# Reading a minibinder interface with a bacterial YdhG-like protein

The target, a bacterial YdhG-like domain-containing protein: MALTEFKTIDDYLASLSEENKAGVRAICDAIKRAVPEAEGVISYQIPAFRHNGGWIFYVSAHKDHYSLSCPPPIPSFEAFKDELARYAKTKSALKLPKKELLPIRLIETMAALHARYNLEQAGKKRGKA

The starting minibinder, 63 residues long: NSPADIRAANRLRALVREMERRLPDDGEVAVLVDLAKMLLADGDGMPIHLAVREAEKVIAANN

The two are predicted to dock like this:
């Protein structure tokens, strides 16, 4: 089997079924709307968004869910604990069932929080005046 | 499931165990570990050979 690595988010999207492509694109679009300055890259062979030296989210499609992942600590998991209680989570990932409407507004809010957190951490290191 | 797929899954399981044993369970590695576990559980997602390659890269980078 030939091993083909993804170089761009579009490469990853092209590898997906039409349903998974639509879901992943909707999530990626929500992140970009919330954080227009975020850089979209491939990391661990999946779409990932970063801003000011910190990760916002990794995005992937799976059999029955989409995954939103971030290296711990994950400020949005605590800040929106009640809103997220309905979703399965792992140490680094939130699982969004394909059978449900995507919580687009919540995704935008979580991404914005991560962007603010990353900016604050970067500002502490620089000592802005 | 082909014999090659079974071998790749067994390889990935071994790599996940090695990453969990040797590496801190925070930061970016936590994302790869969880991604690999989801792939092993569901059978779908990214191609399993790509996950094997990424896990091998992480282990090699931390030798």
């Amino acid at each position: 089997m030939a091993l083909t690595e993804f170089k761009t988010i579009d490469d990853y999207l092209a590898s997906l079924s039409e349903e998974n492509k639509a879901g992943v694109r909707a999530i990626c679009d929500a992140i970009k709307r919330a954080v227009p300055e975020a850089e979209g890259v491939i990391s661990y062979q999946i779409p990932a968004f970063r801003h000011n030296g910190g990760w916002i989210f990794y995005v992937s499609a799976h059999k029955d869910h989409y995954s939103l992942s971030c290296p711990p600590p994950i400020p949005s998991f605590e800040a929106f604990k009640d809103e997220l209680a309905r979703y399965a989570k792992t140490k680094s990932a939130l699982k969004l069932p394909k059978k449900e409407l995507l919580p687009i507004r919540l995704i935008e809010t979580m991404a914005a929080l991560h962007a603010r957190y990353n900016l604050e951490q970067a500002g502490k290191k620089r000592g802005k005046a | 499931n082909s014999p090659a797929d079974i071998r790749a899954a067994n390889r990935l399981r071994a790599l996940v165990r090695e990453m969990e044993r040797r590496l801190p369970d925070d930061g970016e590695v936590a994302v790869l570990v969880d991604l690999a576990k989801m792939l092993l559980a569901d059978g779908d997602g990214m191609p399993i050979h790509l996950a094997v390659r990424e896990a091998e890269k992480v282990i090699a980078a931390n030798n």

The binder's helix 2 lies across the target's strands and their flanking loops. It runs from target Y44, W55 and P71, past the loop carrying T90, K91 and S92, to H62 and K63. The binder's helix 3 faces target Q45 and the N-terminal stretch around L3, E5 and F6.

All structures and binding outcomes here are computed predictions, and none comes from an assay. Each round mutates the best design so far and is compared with it, and mutations carry forward only where stated.

## Helix 2 and its flanks

Q: Binder L32 rests against target Y44, while D34, also in helix 2, hydrogen-bonds to target T90 and to the side chain and backbone of S92. What does L32→A + D34→E do?

A: The pair is predicted to weaken binding greatly. A32 still meets target Y44, and E34 bonds to T90 but no longer to S92. Binder A30 also loses its backbone bond to S92, and binder V31 loses touch with Y44. Glutamate may be too long for this loop, though the smaller side chain at 32 could share the blame.

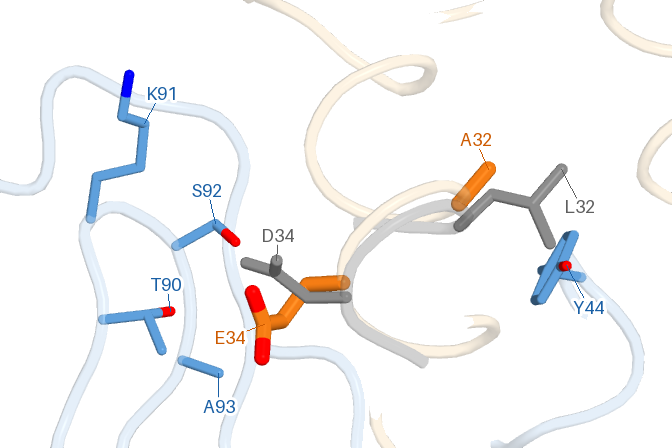
L32→A + D34→E beside target Y44, T90 and S92, with old side chains gray, new ones orange and target residues blue. Each close-up shows one of several predicted models, with close polar atoms joined by dashes; the description keeps to bonds found in a majority of the models.

Q: In helix 2, binder V29 only grazes target Y44, whereas L32 sits against it. How does V29→I + L32→I fare?

A: It underperforms in silico. I29 finds no lasting contact, and I32 stays on target Y44. Binder V31 loses that ring, and binder E28 trades its backbone hydrogen bond to Y44 for a side-chain one. Isoleucine branches close to the backbone and may shift how the helix sits, but neither mutation is tested alone.

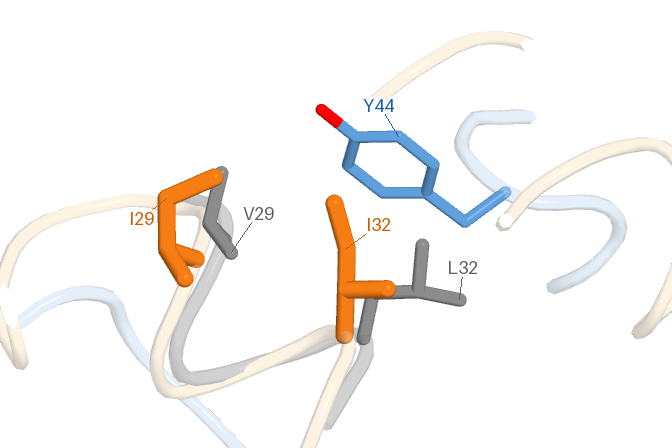
V29→I + L32→I beside target Y44.

Q: Binder D34 bonds to target T90 and S92, and K57 in helix 3 forms a salt bridge with target E5. What follows from D34→T + K57→R?

A: The change is expected to reduce affinity sharply. R57 preserves the salt bridge, but T34 merely brushes target T90, S92 and A93. The missing hydrogen bonds make position 34 the likelier cause, as threonine has neither the charge nor the reach of aspartate.

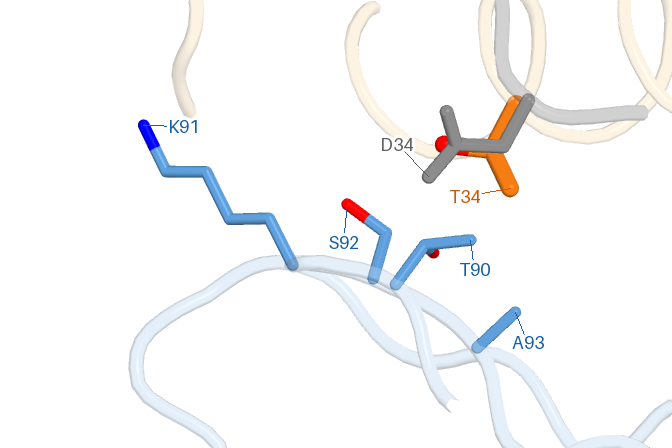
D34→T beside target T90, K91, S92 and A93.

Q: Binder V29 skims target Y44, and binder D44, in the loop after helix 2, leans on target K63. What is the effect of V29→F + D44→Q?

A: Predicted binding is about unchanged, and the starting design stays. F29 hardly engages target Y44. Q44 touches target H62 and K63 and makes a backbone hydrogen bond to H62, while binder D42 gains a bond to the K63 backbone. Binder E28 loses its packing against Y44, so gains and losses may cancel.

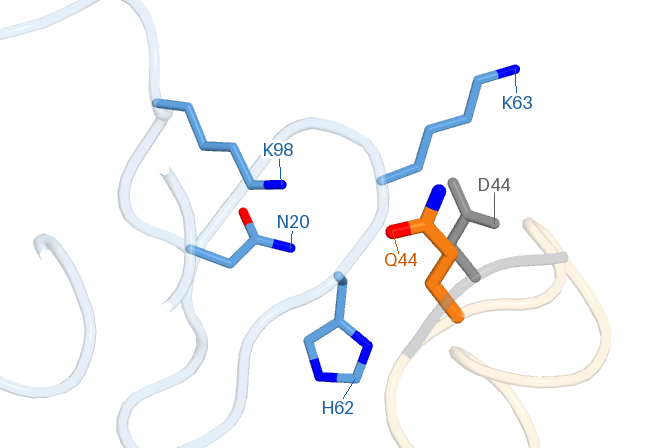
D44→Q with target H62 and K63.

## Helix 2 over the strands

Q: Binder D42, at the end of helix 2, lies against target K63. How does D42→Y compare?

A: It is predicted to weaken binding. Y42 leaves K63 and makes only glancing contact with target K95. A small acidic side chain probably suits this lysine- and histidine-bearing patch better than a bulky ring does.

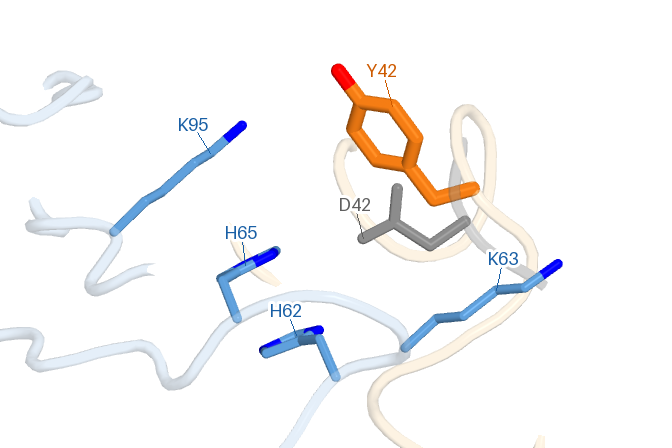
D42→Y among target H62, K63, H65 and K95.

Q: Binder V31 nestles among target Y44, Y58, C70 and P71. What happens with V31→L?

A: This mutation underperforms in silico by a wide margin. L31 reaches target S69 and S92 and keeps Y44, Y58 and P71, but leaves C70. Binder E28 loses its backbone bond to Y44 and its packing against Y44 and W55. The pocket seems sized for valine, so that a longer side chain displaces the neighbouring turn of helix.

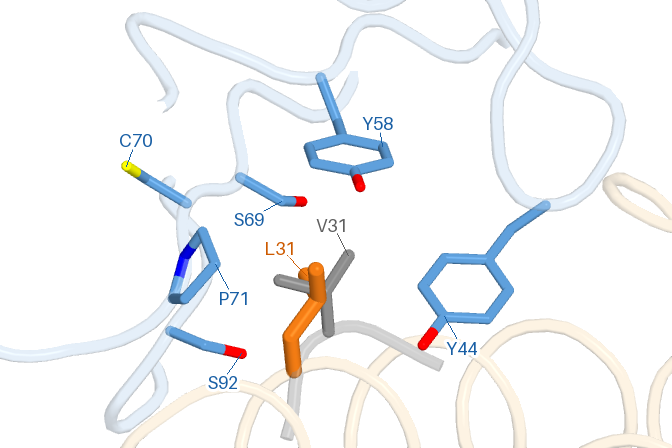
V31→L among target Y44, Y58, S69, C70, P71 and S92.

Q: Binder D5 in helix 1 has no stable target contact, while M38 in helix 2 spans target H62, H65, S67 and K95. What comes of D5→N + M38→L?

A: The pair is expected to reduce affinity. N5 remains out of contact, and L38 retains only target H62. The loss probably lies at 38, where branched leucine cannot extend across the surface as flexible methionine does.

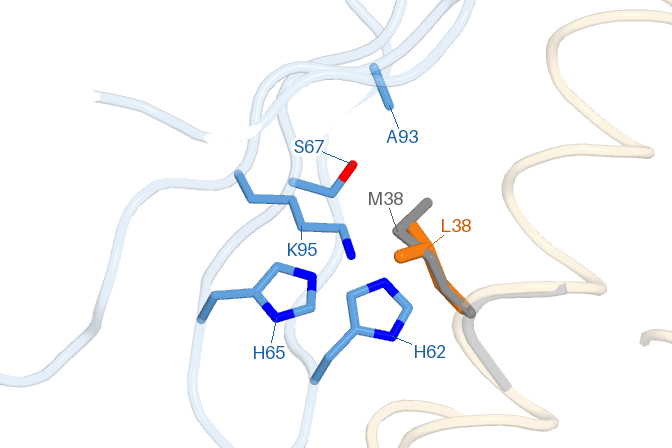
M38→L near target H62, H65, S67 and K95.

## Polar contacts at target E5 and the T90–S92 loop

Q: Binder R53 in helix 3 forms a salt bridge with target E5. What does R53→H do?

A: It performs about equally in silico and is not kept. H53 hydrogen-bonds to E5, which may make up for the lost salt bridge.

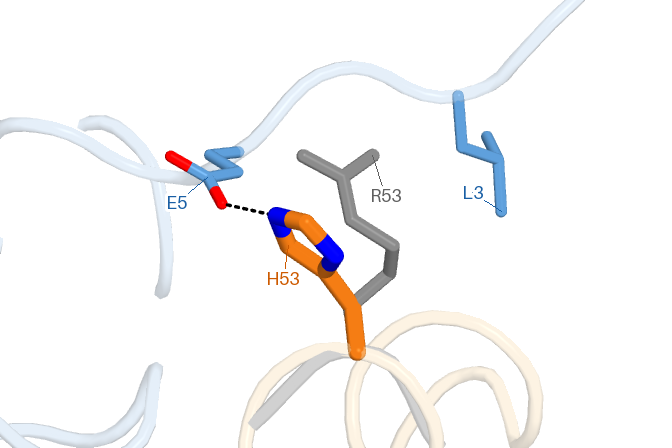
R53→H beside target L3 and E5.

Q: Binder D34 hydrogen-bonds to target T90 and S92, and binder D42 touches target K63. How does D34→Y + D42→L fare?

A: It is predicted to weaken binding severely. The variant cannot be placed reliably on the target, so its contacts are unknown. Both carboxylates are gone, and the earlier rounds at these positions suggest that either loss could contribute.

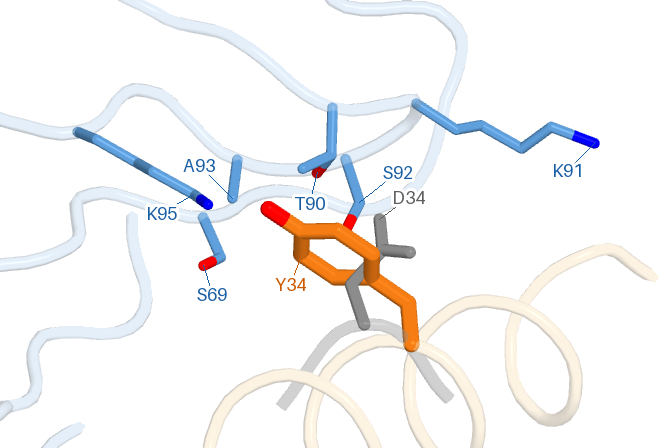
D34→Y, with the variant overlaid on the earlier design's pose, near target T90, K91 and S92.

Q: Binder D25, in the loop before helix 2, holds target K91 through a salt bridge and a backbone hydrogen bond. Binder D34 bonds to the adjacent T90 and S92. What follows from D25→Y + D34→M?

A: The variant underperforms heavily in silico, and its modelled placement is too uncertain to interpret. Removing both acids plausibly leaves this target loop without its main polar partners, though their shares cannot be separated.

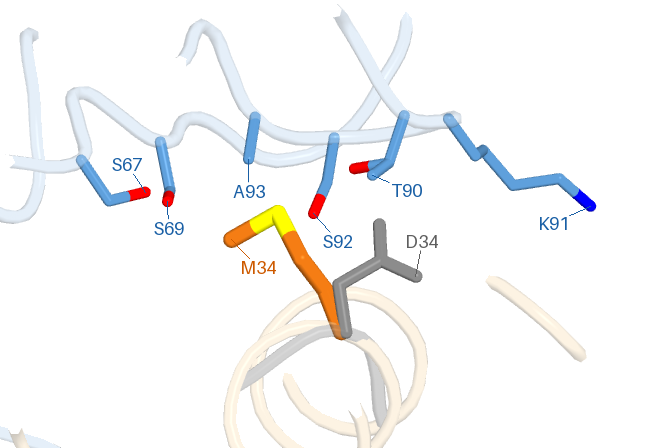
D34→M, with the variant superimposed on the earlier design's pose, near target S69, T90 and S92.

Q: Binder D25 pairs with target K91, and binder R53 with target E5. What is the effect of D25→E + R53→Y?

A: Expected affinity stays about level, so the starting design remains the best so far. E25 keeps the salt bridge to K91 and lies against it, but lacks the backbone bond. Y53 rests on E5, and binder K57 loses its salt bridge there. Both mutations could be neutral, or they could offset each other.

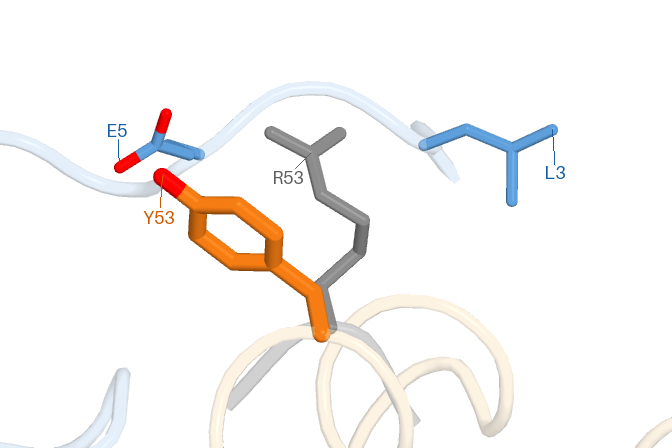
R53→Y beside target L3 and E5.

Q: Binder R53 is salt-bridged to target E5. What does R53→Y do alone?

A: It is predicted to strengthen binding, and Y53 is carried forward. The tyrosine both lies against E5 and hydrogen-bonds to it, which apparently outweighs the loss of binder K57's salt bridge. The comparison also suggests that D25→E carries a cost in the previous round.

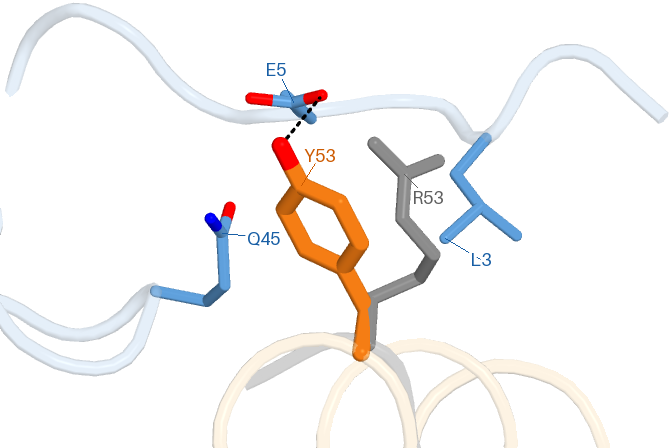
R53→Y with target L3, E5 and Q45.

## Along helix 2, from target W55 to H62

Q: Binder E28 contacts target Y44 and W55, with a backbone hydrogen bond to the first and a side-chain bond to the second. How does E28→F compare?

A: It underperforms the Y53 design in silico. F28 keeps the backbone bond and touches W55, but cannot hydrogen-bond to it. Binder D25 loses its salt bridge to target K91, and binder A30 leaves target P72. Although its neighbours are aromatic, position 28 seems to need a hydrogen-bond acceptor.

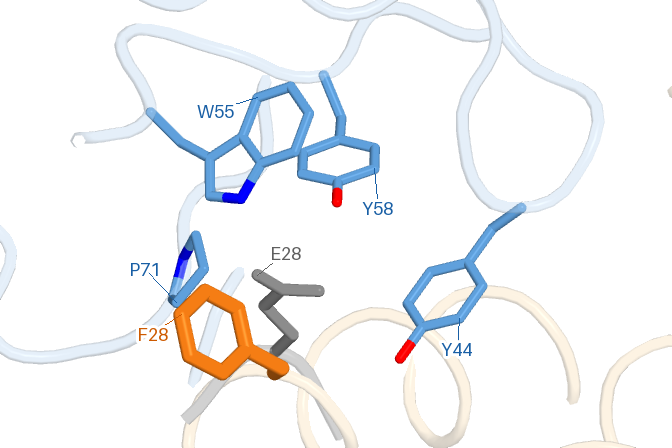
E28→F among target Y44, W55, Y58 and P71.

Q: Binder L35 sits against target I46. What happens with L35→I?

A: The swap is expected to reduce affinity. I35 still meets I46, so the contacts do not explain the result. Isoleucine's lower preference for helices is one possibility.

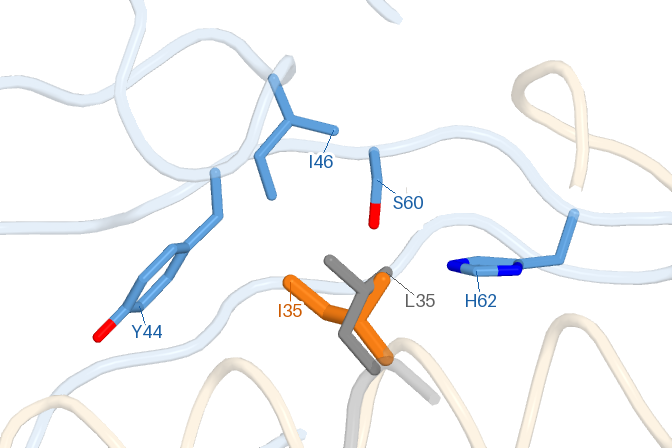
L35→I near target Y44, I46, S60 and H62.

Q: Binder M38 stretches across target H62, H65, S67 and K95. What comes of M38→N?

A: This mutation is predicted to weaken binding. N38 touches H62 and hydrogen-bonds to K95, but gives up H65 and S67, and binder D34 loses its bonds to target S92. As with leucine, a shorter side chain appears unable to cover the patch.

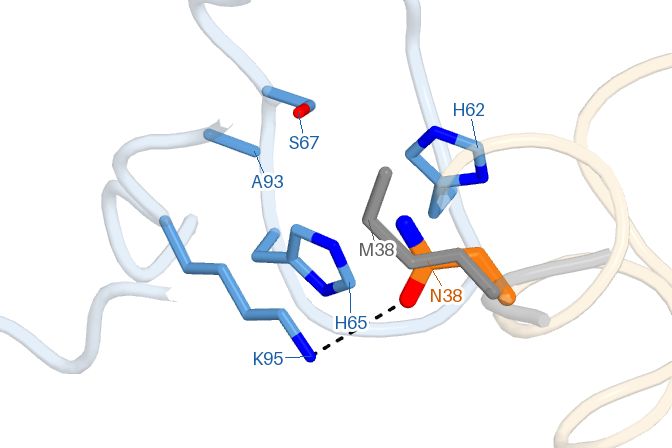
M38→N near target H62, H65, S67 and K95.

Q: Binder L32 lies on target Y44. In the best design so far, binder D42 touches target H62 and K63, hydrogen-bonding to H62 and the K63 backbone. What does L32→Q + D42→K do?

A: In silico, the pair underperforms by a large margin. Q32 stays on Y44 and adds a backbone bond to it. K42 meets target K63 and H65 and forms a salt bridge with target D64, but aspartate's hydrogen bonds are gone. Binder E28 loses its backbone bond to Y44, and binder V31 and M38 lose target Y44 and S67 respectively. Either mutation may unseat the helix, at a cost the new bonds do not repay.

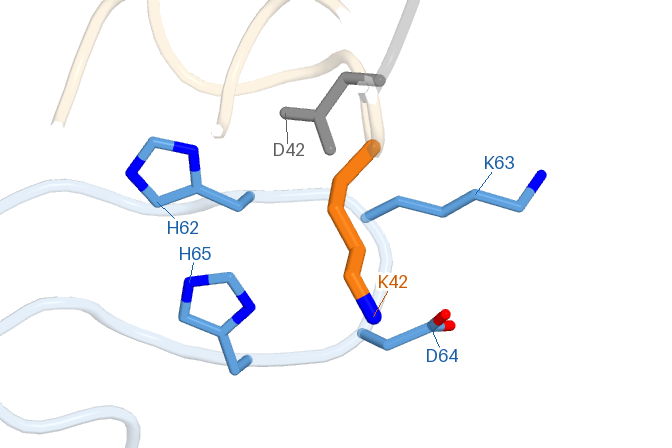
D42→K beside target H62, K63, D64 and H65.

Q: Binder V31 now contacts target Y44, Y58, S69, C70 and P71, and binder M38 covers target H62, H65, S67 and K95. How does V31→I + M38→L fare?

A: Together they are expected to reduce affinity. I31 keeps valine's partners, while L38 reaches only H62 and H65. Binder E28 and A30 lose their backbone bonds to target Y44 and S92 respectively. Crowding at 31 and shorter reach at 38 would both fit the earlier rounds.

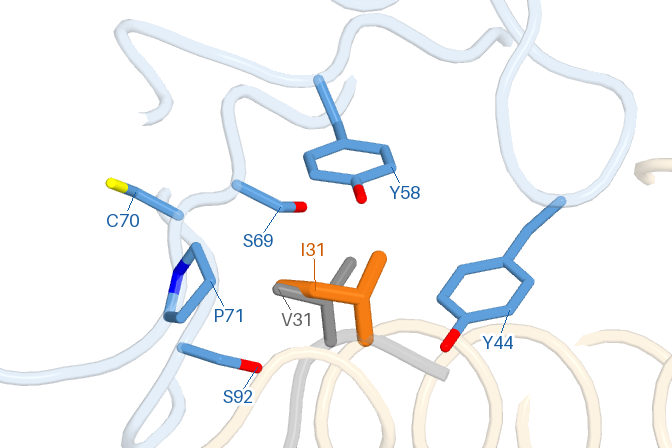
V31→I among target Y44, Y58, S69, C70 and P71.

## Helix 3 and the target's N-terminus

Q: Binder L50 rests against target L3 and F6, and binder Y53 touches and hydrogen-bonds to target E5. What follows from L50→K + Y53→R?

A: The pair outperforms the best design so far in silico, and both mutations are kept. K50 lies along target F6 and Q45 and hydrogen-bonds to Q45 and the T4 backbone, while binder E54 loses its bond to Q45. Binder R53 and K57 regain their salt bridges with E5. Lysine probably suits the site because its carbon chain supplies packing while its amine reaches polar groups that leucine cannot bond to.

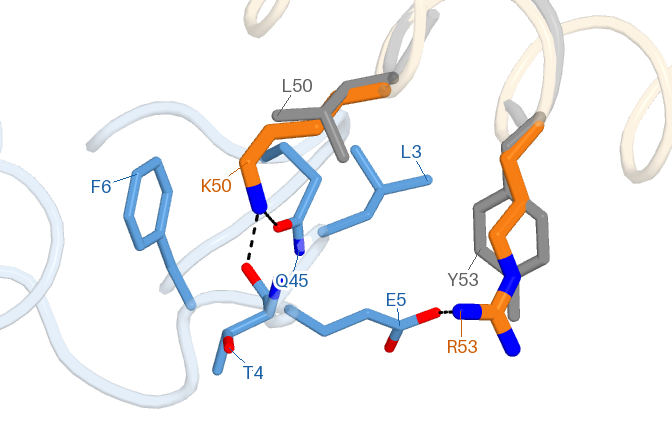
L50→K + Y53→R beside target L3, T4, E5, F6 and Q45.

## The whole interface

The best design overall: NSPADIRAANRLRALVREMERRLPDDGEVAVLVDLAKMLLADGDGMPIHKAVREAEKVIAANN

Because position 53 returns to arginine, this design differs from the start only by L50→K. That mutation alone is therefore predicted to strengthen binding greatly over the start, and the interface is modelled with confidence.

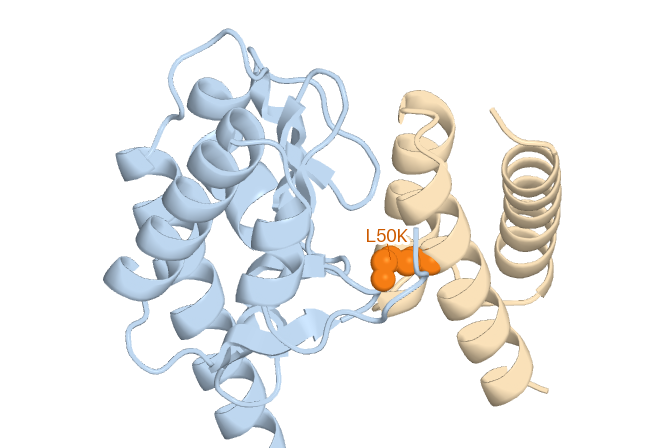
The whole final complex, with the target pale blue, the binder pale orange and the L50→K side chain as orange spheres.

On helix 2, the predictions favor closely fitted nonpolar side chains: valine at 31 in the pocket by target Y58 and P71, leucines at 32 and 35 against target Y44 and I46, and a long, flexible methionine at 38. Around them they favor acids, with binder D25 at target K91, E28 at W55, D34 at T90 and S92, and D42 at H62 and K63. Every variant lacking D34 underperforms greatly in silico, although each also carries another mutation.

On helix 3, they favor lysine at 50, linking target T4 and Q45, and partners for target E5 at 53 and 57. Position 53 is tolerant: histidine matches arginine and tyrosine outperforms it in silico alongside L50, while only arginine is tried alongside K50. The changes to avoid, by these predictions, are extra bulk at 31, isoleucine at 35 and perhaps 32, shorter side chains at 38, aromatic rings at 28 or 42, and replacing the aspartate at 34.